The target is an Actinomycetes protein annotated as "polyketide cyclase / dehydrase and lipid transport".

Target sequence: MIVLTDTVDASVDRVLDLLARRFGGVVGLDPARVEIDREHGRFAYQGGWWYRGEYEITKEAGRTRVTHRVINVAGWGSKWAVPLANKFFIGFRPQTTAGFRELLREAGQSH

Starting minibinder: HYSDKEMEDIGEATVRKMIDKIKKHPEDFPMNNDAIMKEIIRGVIREVLKEMGLEELEPKDLEEMADVVLDIVKFWYLITQ

The predicted pose of the binder on its target:
């Protein structure tokens, strides 16, 4: 599991809107894949097999805390598939971190 | 037919080739269409097999590898947008 957390000077709704735009532009907002809970500040994407990305967006002392979790939720897999997925899960950690930083940078630059 | 290590190596080469192809011609890869993406990925798996001098995968293994590769490629694509 990868956990990234930081604060941003933007509203909870602003962060949720950016997440919806990012994922809607790529995979659509299919409710079988994308979960949005604006009341509780939660956003999640579920891949077809092992990947789950979660965002928890909460108010924290006048700022907004964004916590991103990347989770391997594979309930099945051949002996070759699990090691393959884990290799790229680890290998893409820098890109996961950069994407998170870019999300917060964009959110904090709202006009 | 193939060991777990051989299958893993085929899958890794396929993911890397897919990423390279998407970087060069992103318009050819509709990420919101799993059926088209899986057909493309099955074709790339066959390319990889030829390059490695390997026989075709059994249909069940080909389908499973296409599913796994698609999930990894989508993960990569989402985190690089």
């Amino acid at each position: 599991m990868i956990v990234l957390t930081d604060t941003v000077d933007a509203s909870v709704d602003r962060v949720l809107d950016l997440l919806a735009r990012r994922f809607g532009g790529v995979v659509g907002l299919d409710p079988a894949r994308v979960e949005i809970d604006r009341e509780h500040g939660r956003f999640a994407y579920q891949g077809g097999w092992w990947y789950r990305g979660e965002y928890e967006i909460t108010k924290e002392a006048g700022r907004t805390r964004v916590t991103h979790r990347v989770i391997n939720v594979a309930g099945w897999g051949s002996k070759w598939a699990v090691p393959l997925a884990n290799k790229f899960f680890i290998g893409f950690r820098p890109q996961t971190t950069a994407g998170f930083r870019e999300l917060l940078r964009e959110a904090g630059q709202s006009h | 037919h193939y060991s777990d290590k051989e299958m893993e190596d085929i899958g890794e080469a396929t993911v890397r080739k897919m990423i390279d192809k998407i970087k060069k011609h992103p318009e050819d890869f509709p990420m919101n269409n799993d059926a088209i993406m899986k057909e493309i990925i099955r074709g790339v798996i066959r390319e990889v097999l030829k390059e490695m001098g390997l026989e075709e995968l059994e249909p069940k293994d080909l389908e499973e590898m296409a599913d796994v590769v698609l999930d990894i490629v989508k993960f990569w694509y989402l985190i690089t947008q």

Every structure and binding outcome here is a computer prediction, and none has been measured in the lab.

What does V15T do to the starting design? Val15, in the binder's first helix, rests against the target's Phe88. The modelled interface is about as good as before, so the starting design remains the running best. Threonine, similar in shape but carrying a hydroxyl, keeps that contact.

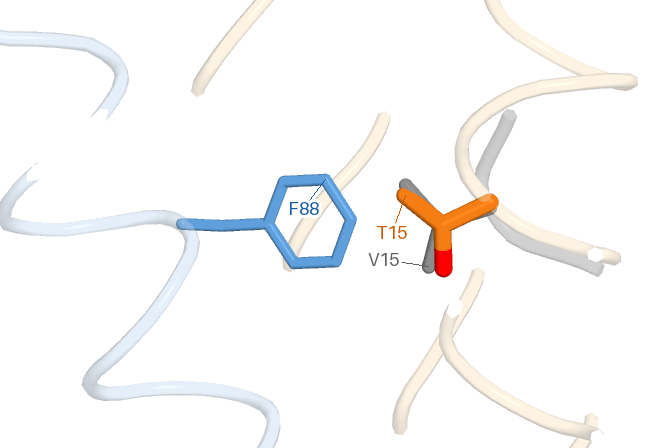
V15T beside target Phe88, with the old side chain in gray, the new one in orange and target residues in blue. Here and below, any dashes link polar atoms that lie close in one sampled model; the text follows the consensus of the predictions, so the two can differ.

How do R16E/D71E fare together? Binder Arg16 lies on target Phe88, while Asp71, in the third helix, sits against the target's Gly47–Trp50 loop and hydrogen-bonds to its backbone and to Trp50. The prediction hardly moves, and neither substitution is kept. Glu16 still touches Phe88. The longer Glu71 retains only the backbone bond to Gly48 but forms a salt bridge with target Arg33, which may compensate.

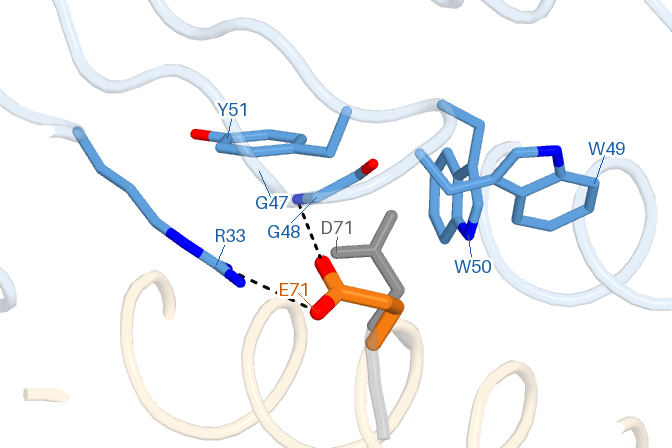
D71E with target Arg33 and the stretch from Gly47 to Tyr51.

What about E8G? The binder's Glu8 touches target Leu84 and forms a salt bridge with Lys87. The modelled interface holds steady, and the running best stands. Glycine only grazes target Trp80 and Leu84, so the salt bridge seems dispensable.

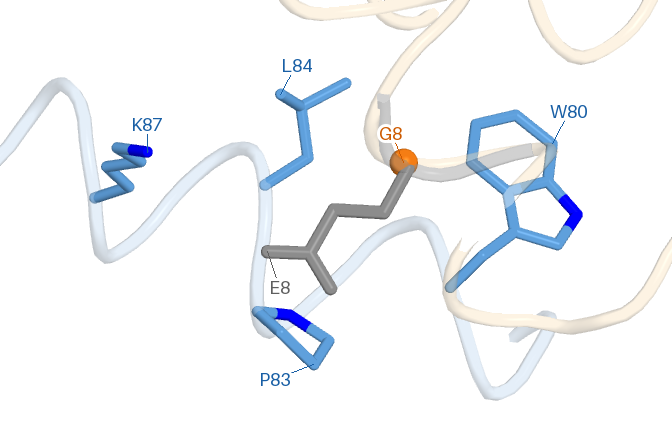
E8G near target Trp80, Pro83, Leu84 and Lys87.

What follows from G11W? Gly11, in the binder's first helix, just brushes target Leu84. The modelled interface deteriorates sharply, and the substitution is dropped. The model finds no reliable way to seat the binder, leaving no contacts to interpret. Plausibly, the helix passes too close to the target here to fit an indole ring.

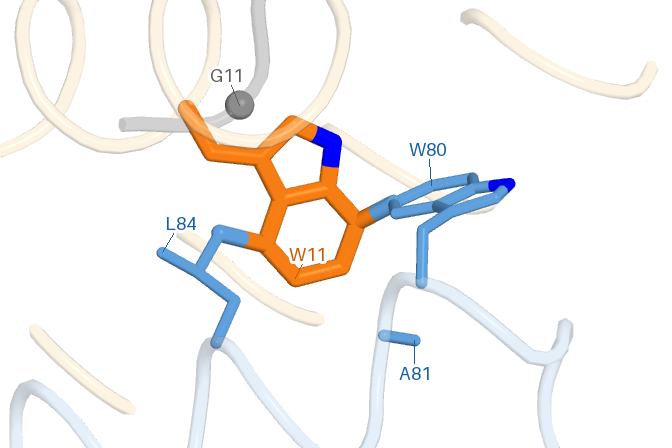
G11W with target Trp80, Ala81 and Leu84.

And tryptophan elsewhere, as R16W? The arginine it replaces leans on target Phe88. The result is level with the running best, which stays. Trp16 reaches both Phe88 and Phe92, but binder Phe75 loses touch with target Val70, and the added aromatic contact brings no net predicted gain.

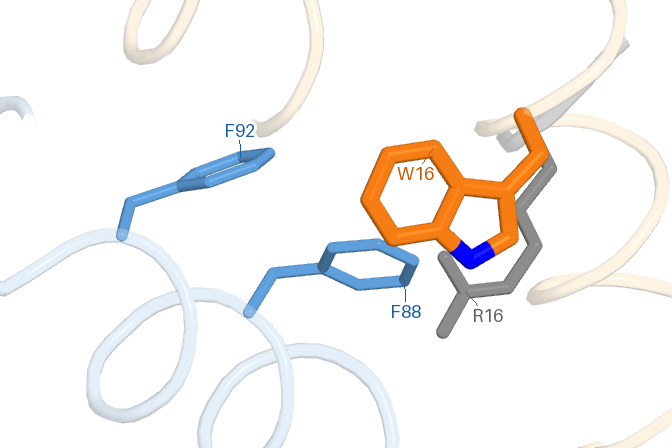
R16W next to target Phe88 and Phe92.

How does D71F play out? Binder Asp71 hydrogen-bonds to the backbone of target Gly48, Trp49 and Trp50. The modelled interface deteriorates, so aspartate stays. Phenylalanine lies against target Trp50 and Tyr51 but cannot make those bonds, and binder Ile72, Leu78 and Ile79 each lose a contact. Despite its aromatic residues, this loop appears to prefer a polar partner for its backbone.

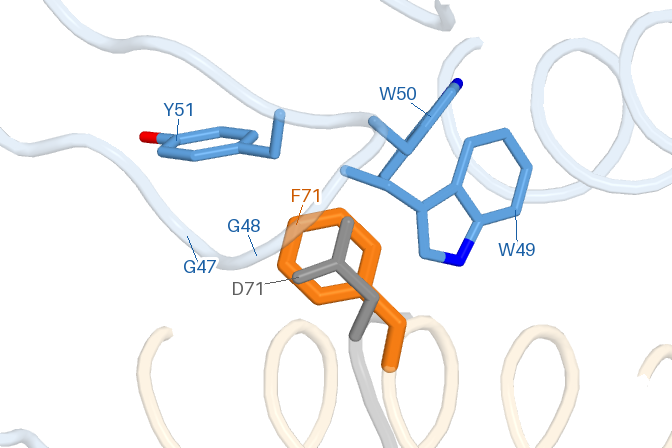
D71F against target Gly47, Gly48, Trp49, Trp50 and Tyr51.

What happens when E8K reverses a charge? Binder Glu8 pairs with target Lys87 and touches Leu84. There is no appreciable change in the modelled interface, and the substitution is not kept. Lys8 lies along target Pro83 and Leu84, perhaps offsetting the cost of a positive charge near Lys87.

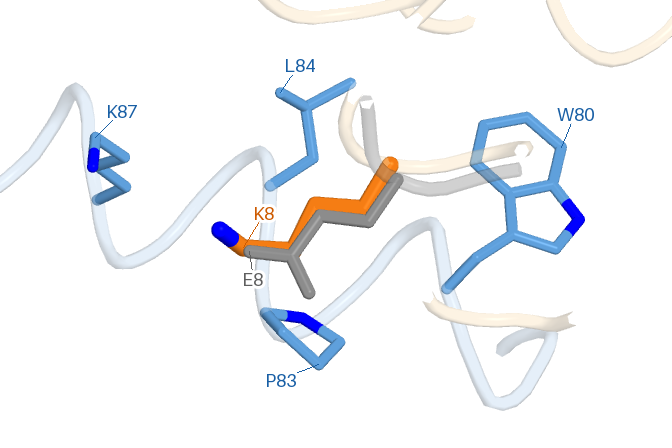
E8K among target Trp80, Pro83, Leu84 and Lys87.

What is the effect of D4E? Asp4, near the binder's N-terminus, contacts target Lys79 and Trp80. The prediction stays much the same, as does the running best. Glutamate keeps only the Lys79 contact, suggesting that little depends on touching Trp80 from here.

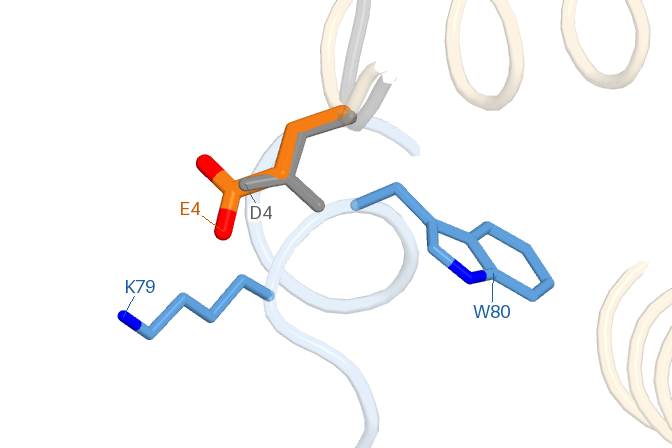
D4E beside target Lys79 and Trp80.

Where does E8A lead? Again it replaces the binder glutamate that meets target Leu84 and Lys87. The modelled interface neither improves nor deteriorates, and alanine is set aside. Like glycine, it makes only glancing contact with target Trp80 and Leu84, another sign that the salt bridge contributes little.

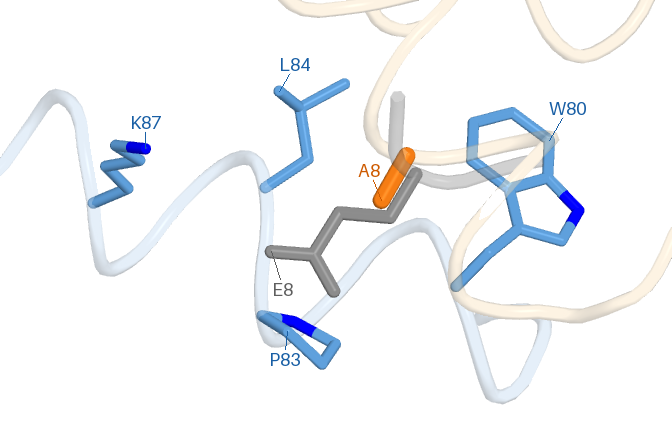
E8A with target Trp80, Pro83, Leu84 and Lys87.

What of the pair M7L/E8G? Binder Met7 rests on target Trp80, and Glu8 on Leu84 with its charge toward Lys87. The outcome is about even, so neither is carried forward. Leucine, also hydrophobic, takes over the Trp80 contact, while Gly8 again scarcely reaches the target.

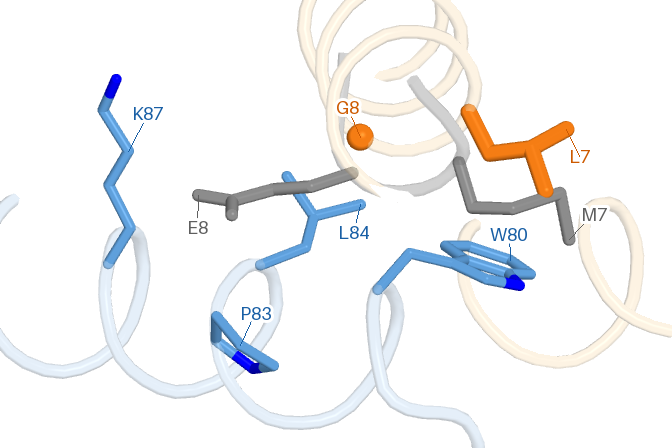
E8G and M7L near target Trp80, Pro83, Leu84 and Lys87.

How does R16Y compare? Binder Arg16 has target Phe88 as its partner. The modelled interface is essentially unchanged, and the starting design is still the running best. Tyrosine meets the same ring, as every side chain tried here so far does.

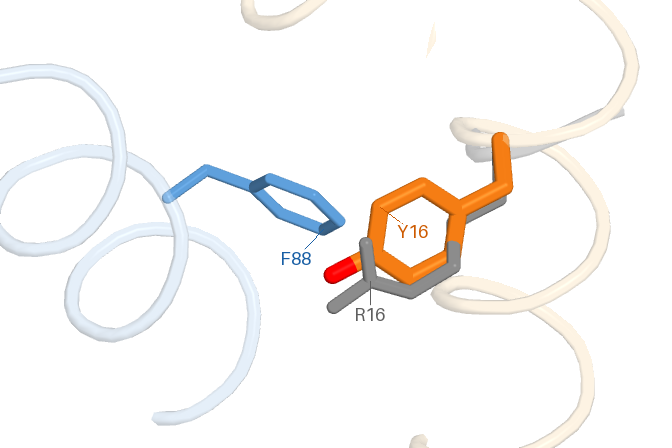
R16Y alongside target Phe88.

What does I79Q bring? Ile79, near the end of the binder's third helix, sits against target Phe92, Gln95 and Thr96. The modelled interface improves, making this the new running best. Glutamine gives up Phe92, keeps Gln95 and Thr96, and hydrogen-bonds to target Tyr51. Elsewhere, binder Asp71 trades a bond to Trp50 for one to the Tyr51 backbone, and binder Met31 and Asn32 settle on target Val26 and Val27. An amide may suit this partly polar site better than a hydrocarbon.

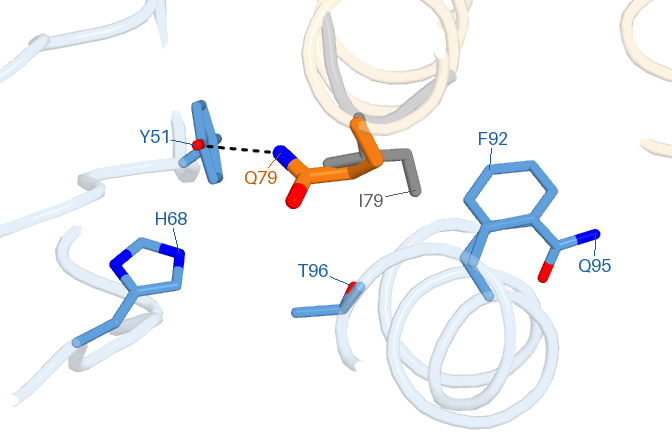
I79Q with target Tyr51, His68, Phe92, Gln95 and Thr96.

With Gln79 in place, what does K74R do? Binder Lys74 makes only faint contact with target Tyr45. This step improves the modelled interface, and Arg74 joins the running best. The contacts offer no clear reason: arginine sits near the like-charged target Arg33, and binder Ile72 gains Tyr51, while contacts with target Trp50 and Ala81 are lost.

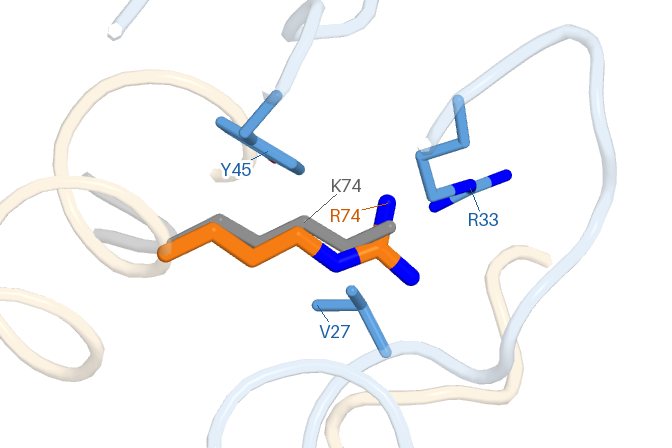
K74R near target Val27, Arg33 and Tyr45.

How does R16M fare on this background? Binder Arg16 still lies against target Phe88. The prediction matches the running best, so arginine remains. Methionine keeps the contact, which suggests that Phe88 accepts quite varied partners at this position.

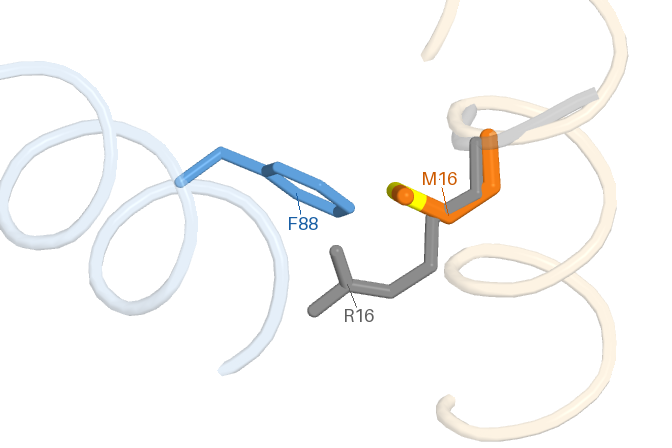
R16M beside target Phe88.

What comes of L78M? The binder's Leu78 nestles among target Phe23, Val26, Val27 and Tyr45. The modelled interface deteriorates, and leucine is retained. Methionine misses Val27, and binder Asp71 and Ile72 lose their contacts with target Tyr51. Branched leucine probably fills this hydrophobic patch better than a flexible, unbranched chain.

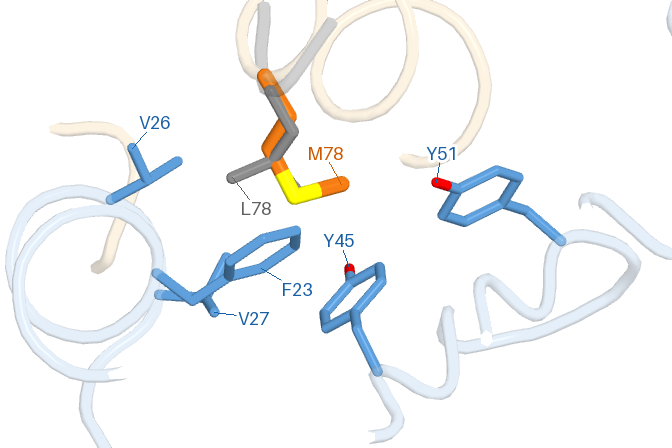
L78M among target Phe23, Val26, Val27, Tyr45 and Tyr51.

What happens with E8K/V15T together? In the running best, binder Glu8 touches target Leu84 with no salt bridge, and Val15 touches Phe88. The modelled interface improves, and both substitutions are carried forward. Lys8 extends over target Pro83 and Leu84, close to Lys87, while Thr15 stays on Phe88 and binder Asn32 gains a backbone hydrogen bond with target Arg33. Each was neutral alone in the starting design, so the gain cannot be assigned to either and may depend on Gln79 and Arg74.

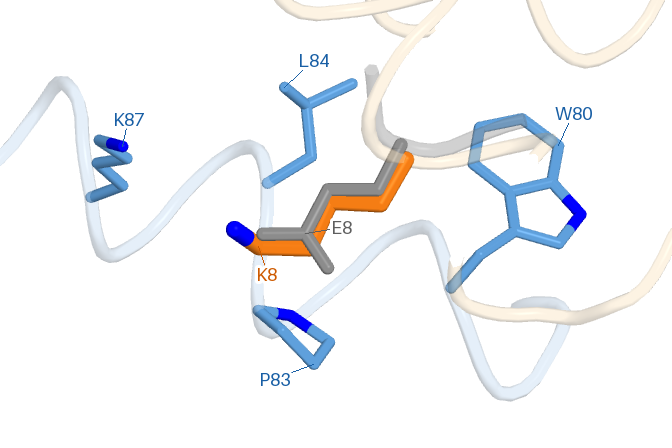
E8K with target Trp80, Pro83, Leu84 and Lys87.

What does K8D make of that position? Binder Lys8 covers target Pro83 and Leu84, near the like-charged Lys87. The modelled interface deteriorates, leaving lysine in place. Aspartate forms a salt bridge with Lys87 but loses both packing contacts. That packing may matter on this background, although glycine and alanine managed without it in the starting design.

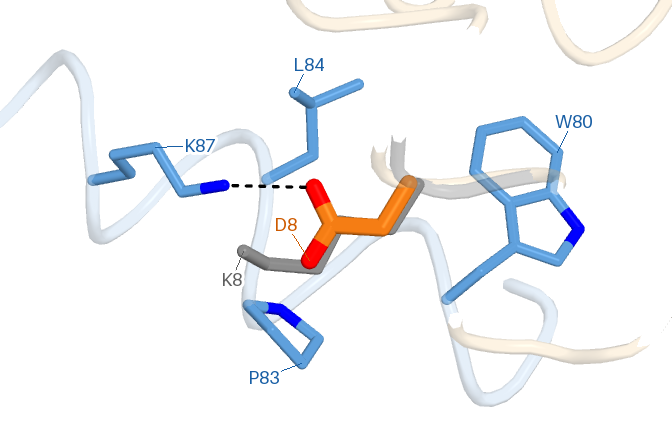
K8D near target Trp80, Pro83, Leu84 and Lys87.

And K8W/L78Y? Binder Lys8 lies on target Pro83 and Leu84, and Leu78 on Phe23, Val26, Val27 and Tyr45. With this pair the modelled interface deteriorates, and neither is kept. Trp8 spreads across target Trp80, Pro83, Leu84 and Lys87, but Tyr78 loses both valines, and binder Asn32 loses its backbone bonds with target Val26 and Arg33. A poor fit at 78 would agree with L78M, though this step cannot separate the two substitutions.

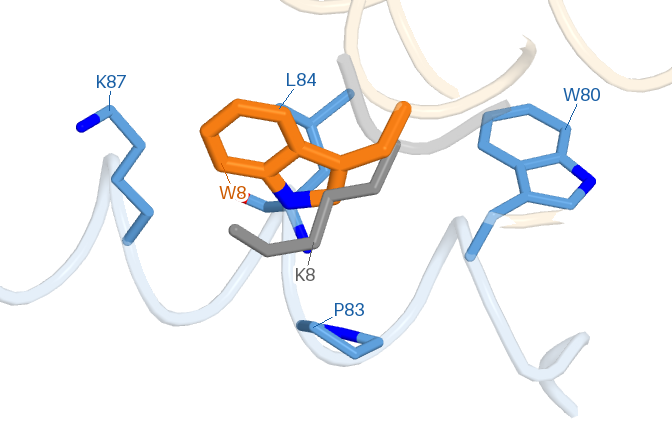
K8W against target Trp80, Pro83, Leu84 and Lys87.

What results from D71G/R74E? Binder Asp71 hydrogen-bonds to the backbone of target Trp49, Trp50 and Tyr51, while Arg74 now rests on Val27 and Tyr45, near Arg33. The modelled interface deteriorates severely, and the running best stands. Gly71 makes no stable contact. Glu74 forms a salt bridge with Arg33 but leaves Val27 and Tyr45, and binder Met31 and Asn32 pull away from target Val26 and Val27. Losing the loop hydrogen bonds is a plausible cause, as with D71F, but either substitution could contribute.

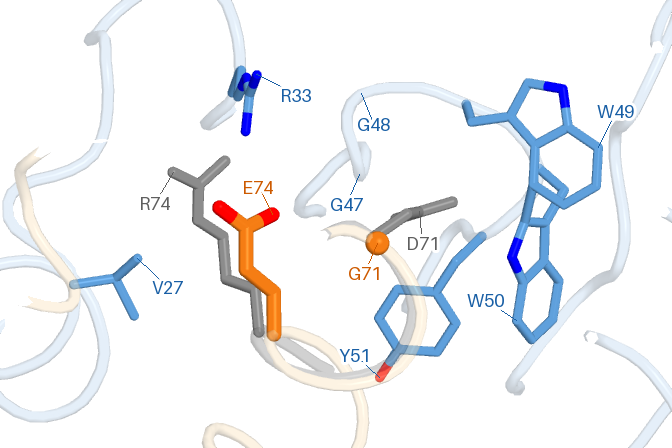
D71G and R74E with target Val27, Arg33 and the stretch from Gly47 to Tyr51.

The best design overall carries E8K/V15T/K74R/I79Q. Its modelled interface is confidently predicted and far better than that of the starting design.

Final sequence: HYSDKEMKDIGEATTRKMIDKIKKHPEDFPMNNDAIMKEIIRGVIREVLKEMGLEELEPKDLEEMADVVLDIVRFWYLQTQ

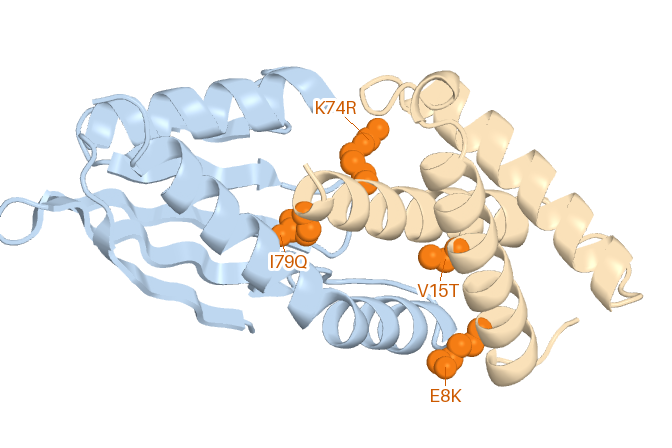
The final complex, with the target in pale blue, the binder in pale orange and the side chains that differ from the start as orange spheres.

The predictions favor a binder that combines hydrophobic packing with well-placed polar groups on its third helix. Position 71 wants an acidic side chain that can hydrogen-bond to the target's loop around Trp49: aspartate serves, and glutamate is tolerated alongside R16E. Position 78 suits leucine, against target Phe23, Val26, Val27 and Tyr45. Glutamine is preferred to isoleucine at 79, beside target Tyr51, Gln95 and Thr96, and arginine to lysine at 74. Binder Val68, Ile72, Phe75 and Trp76 supply much of the remaining packing, on target residues including Trp80, Phe88 and Phe92, though no step tests them.

On the binder's first helix, the predictions favor Lys8 together with Thr15 in the final background, and position 16 accepts charged, aliphatic and aromatic side chains. They argue against bulk in place of Gly11, against removing the hydrogen-bonding group at 71, and against trading packing for a salt bridge to target Lys87 or Arg33.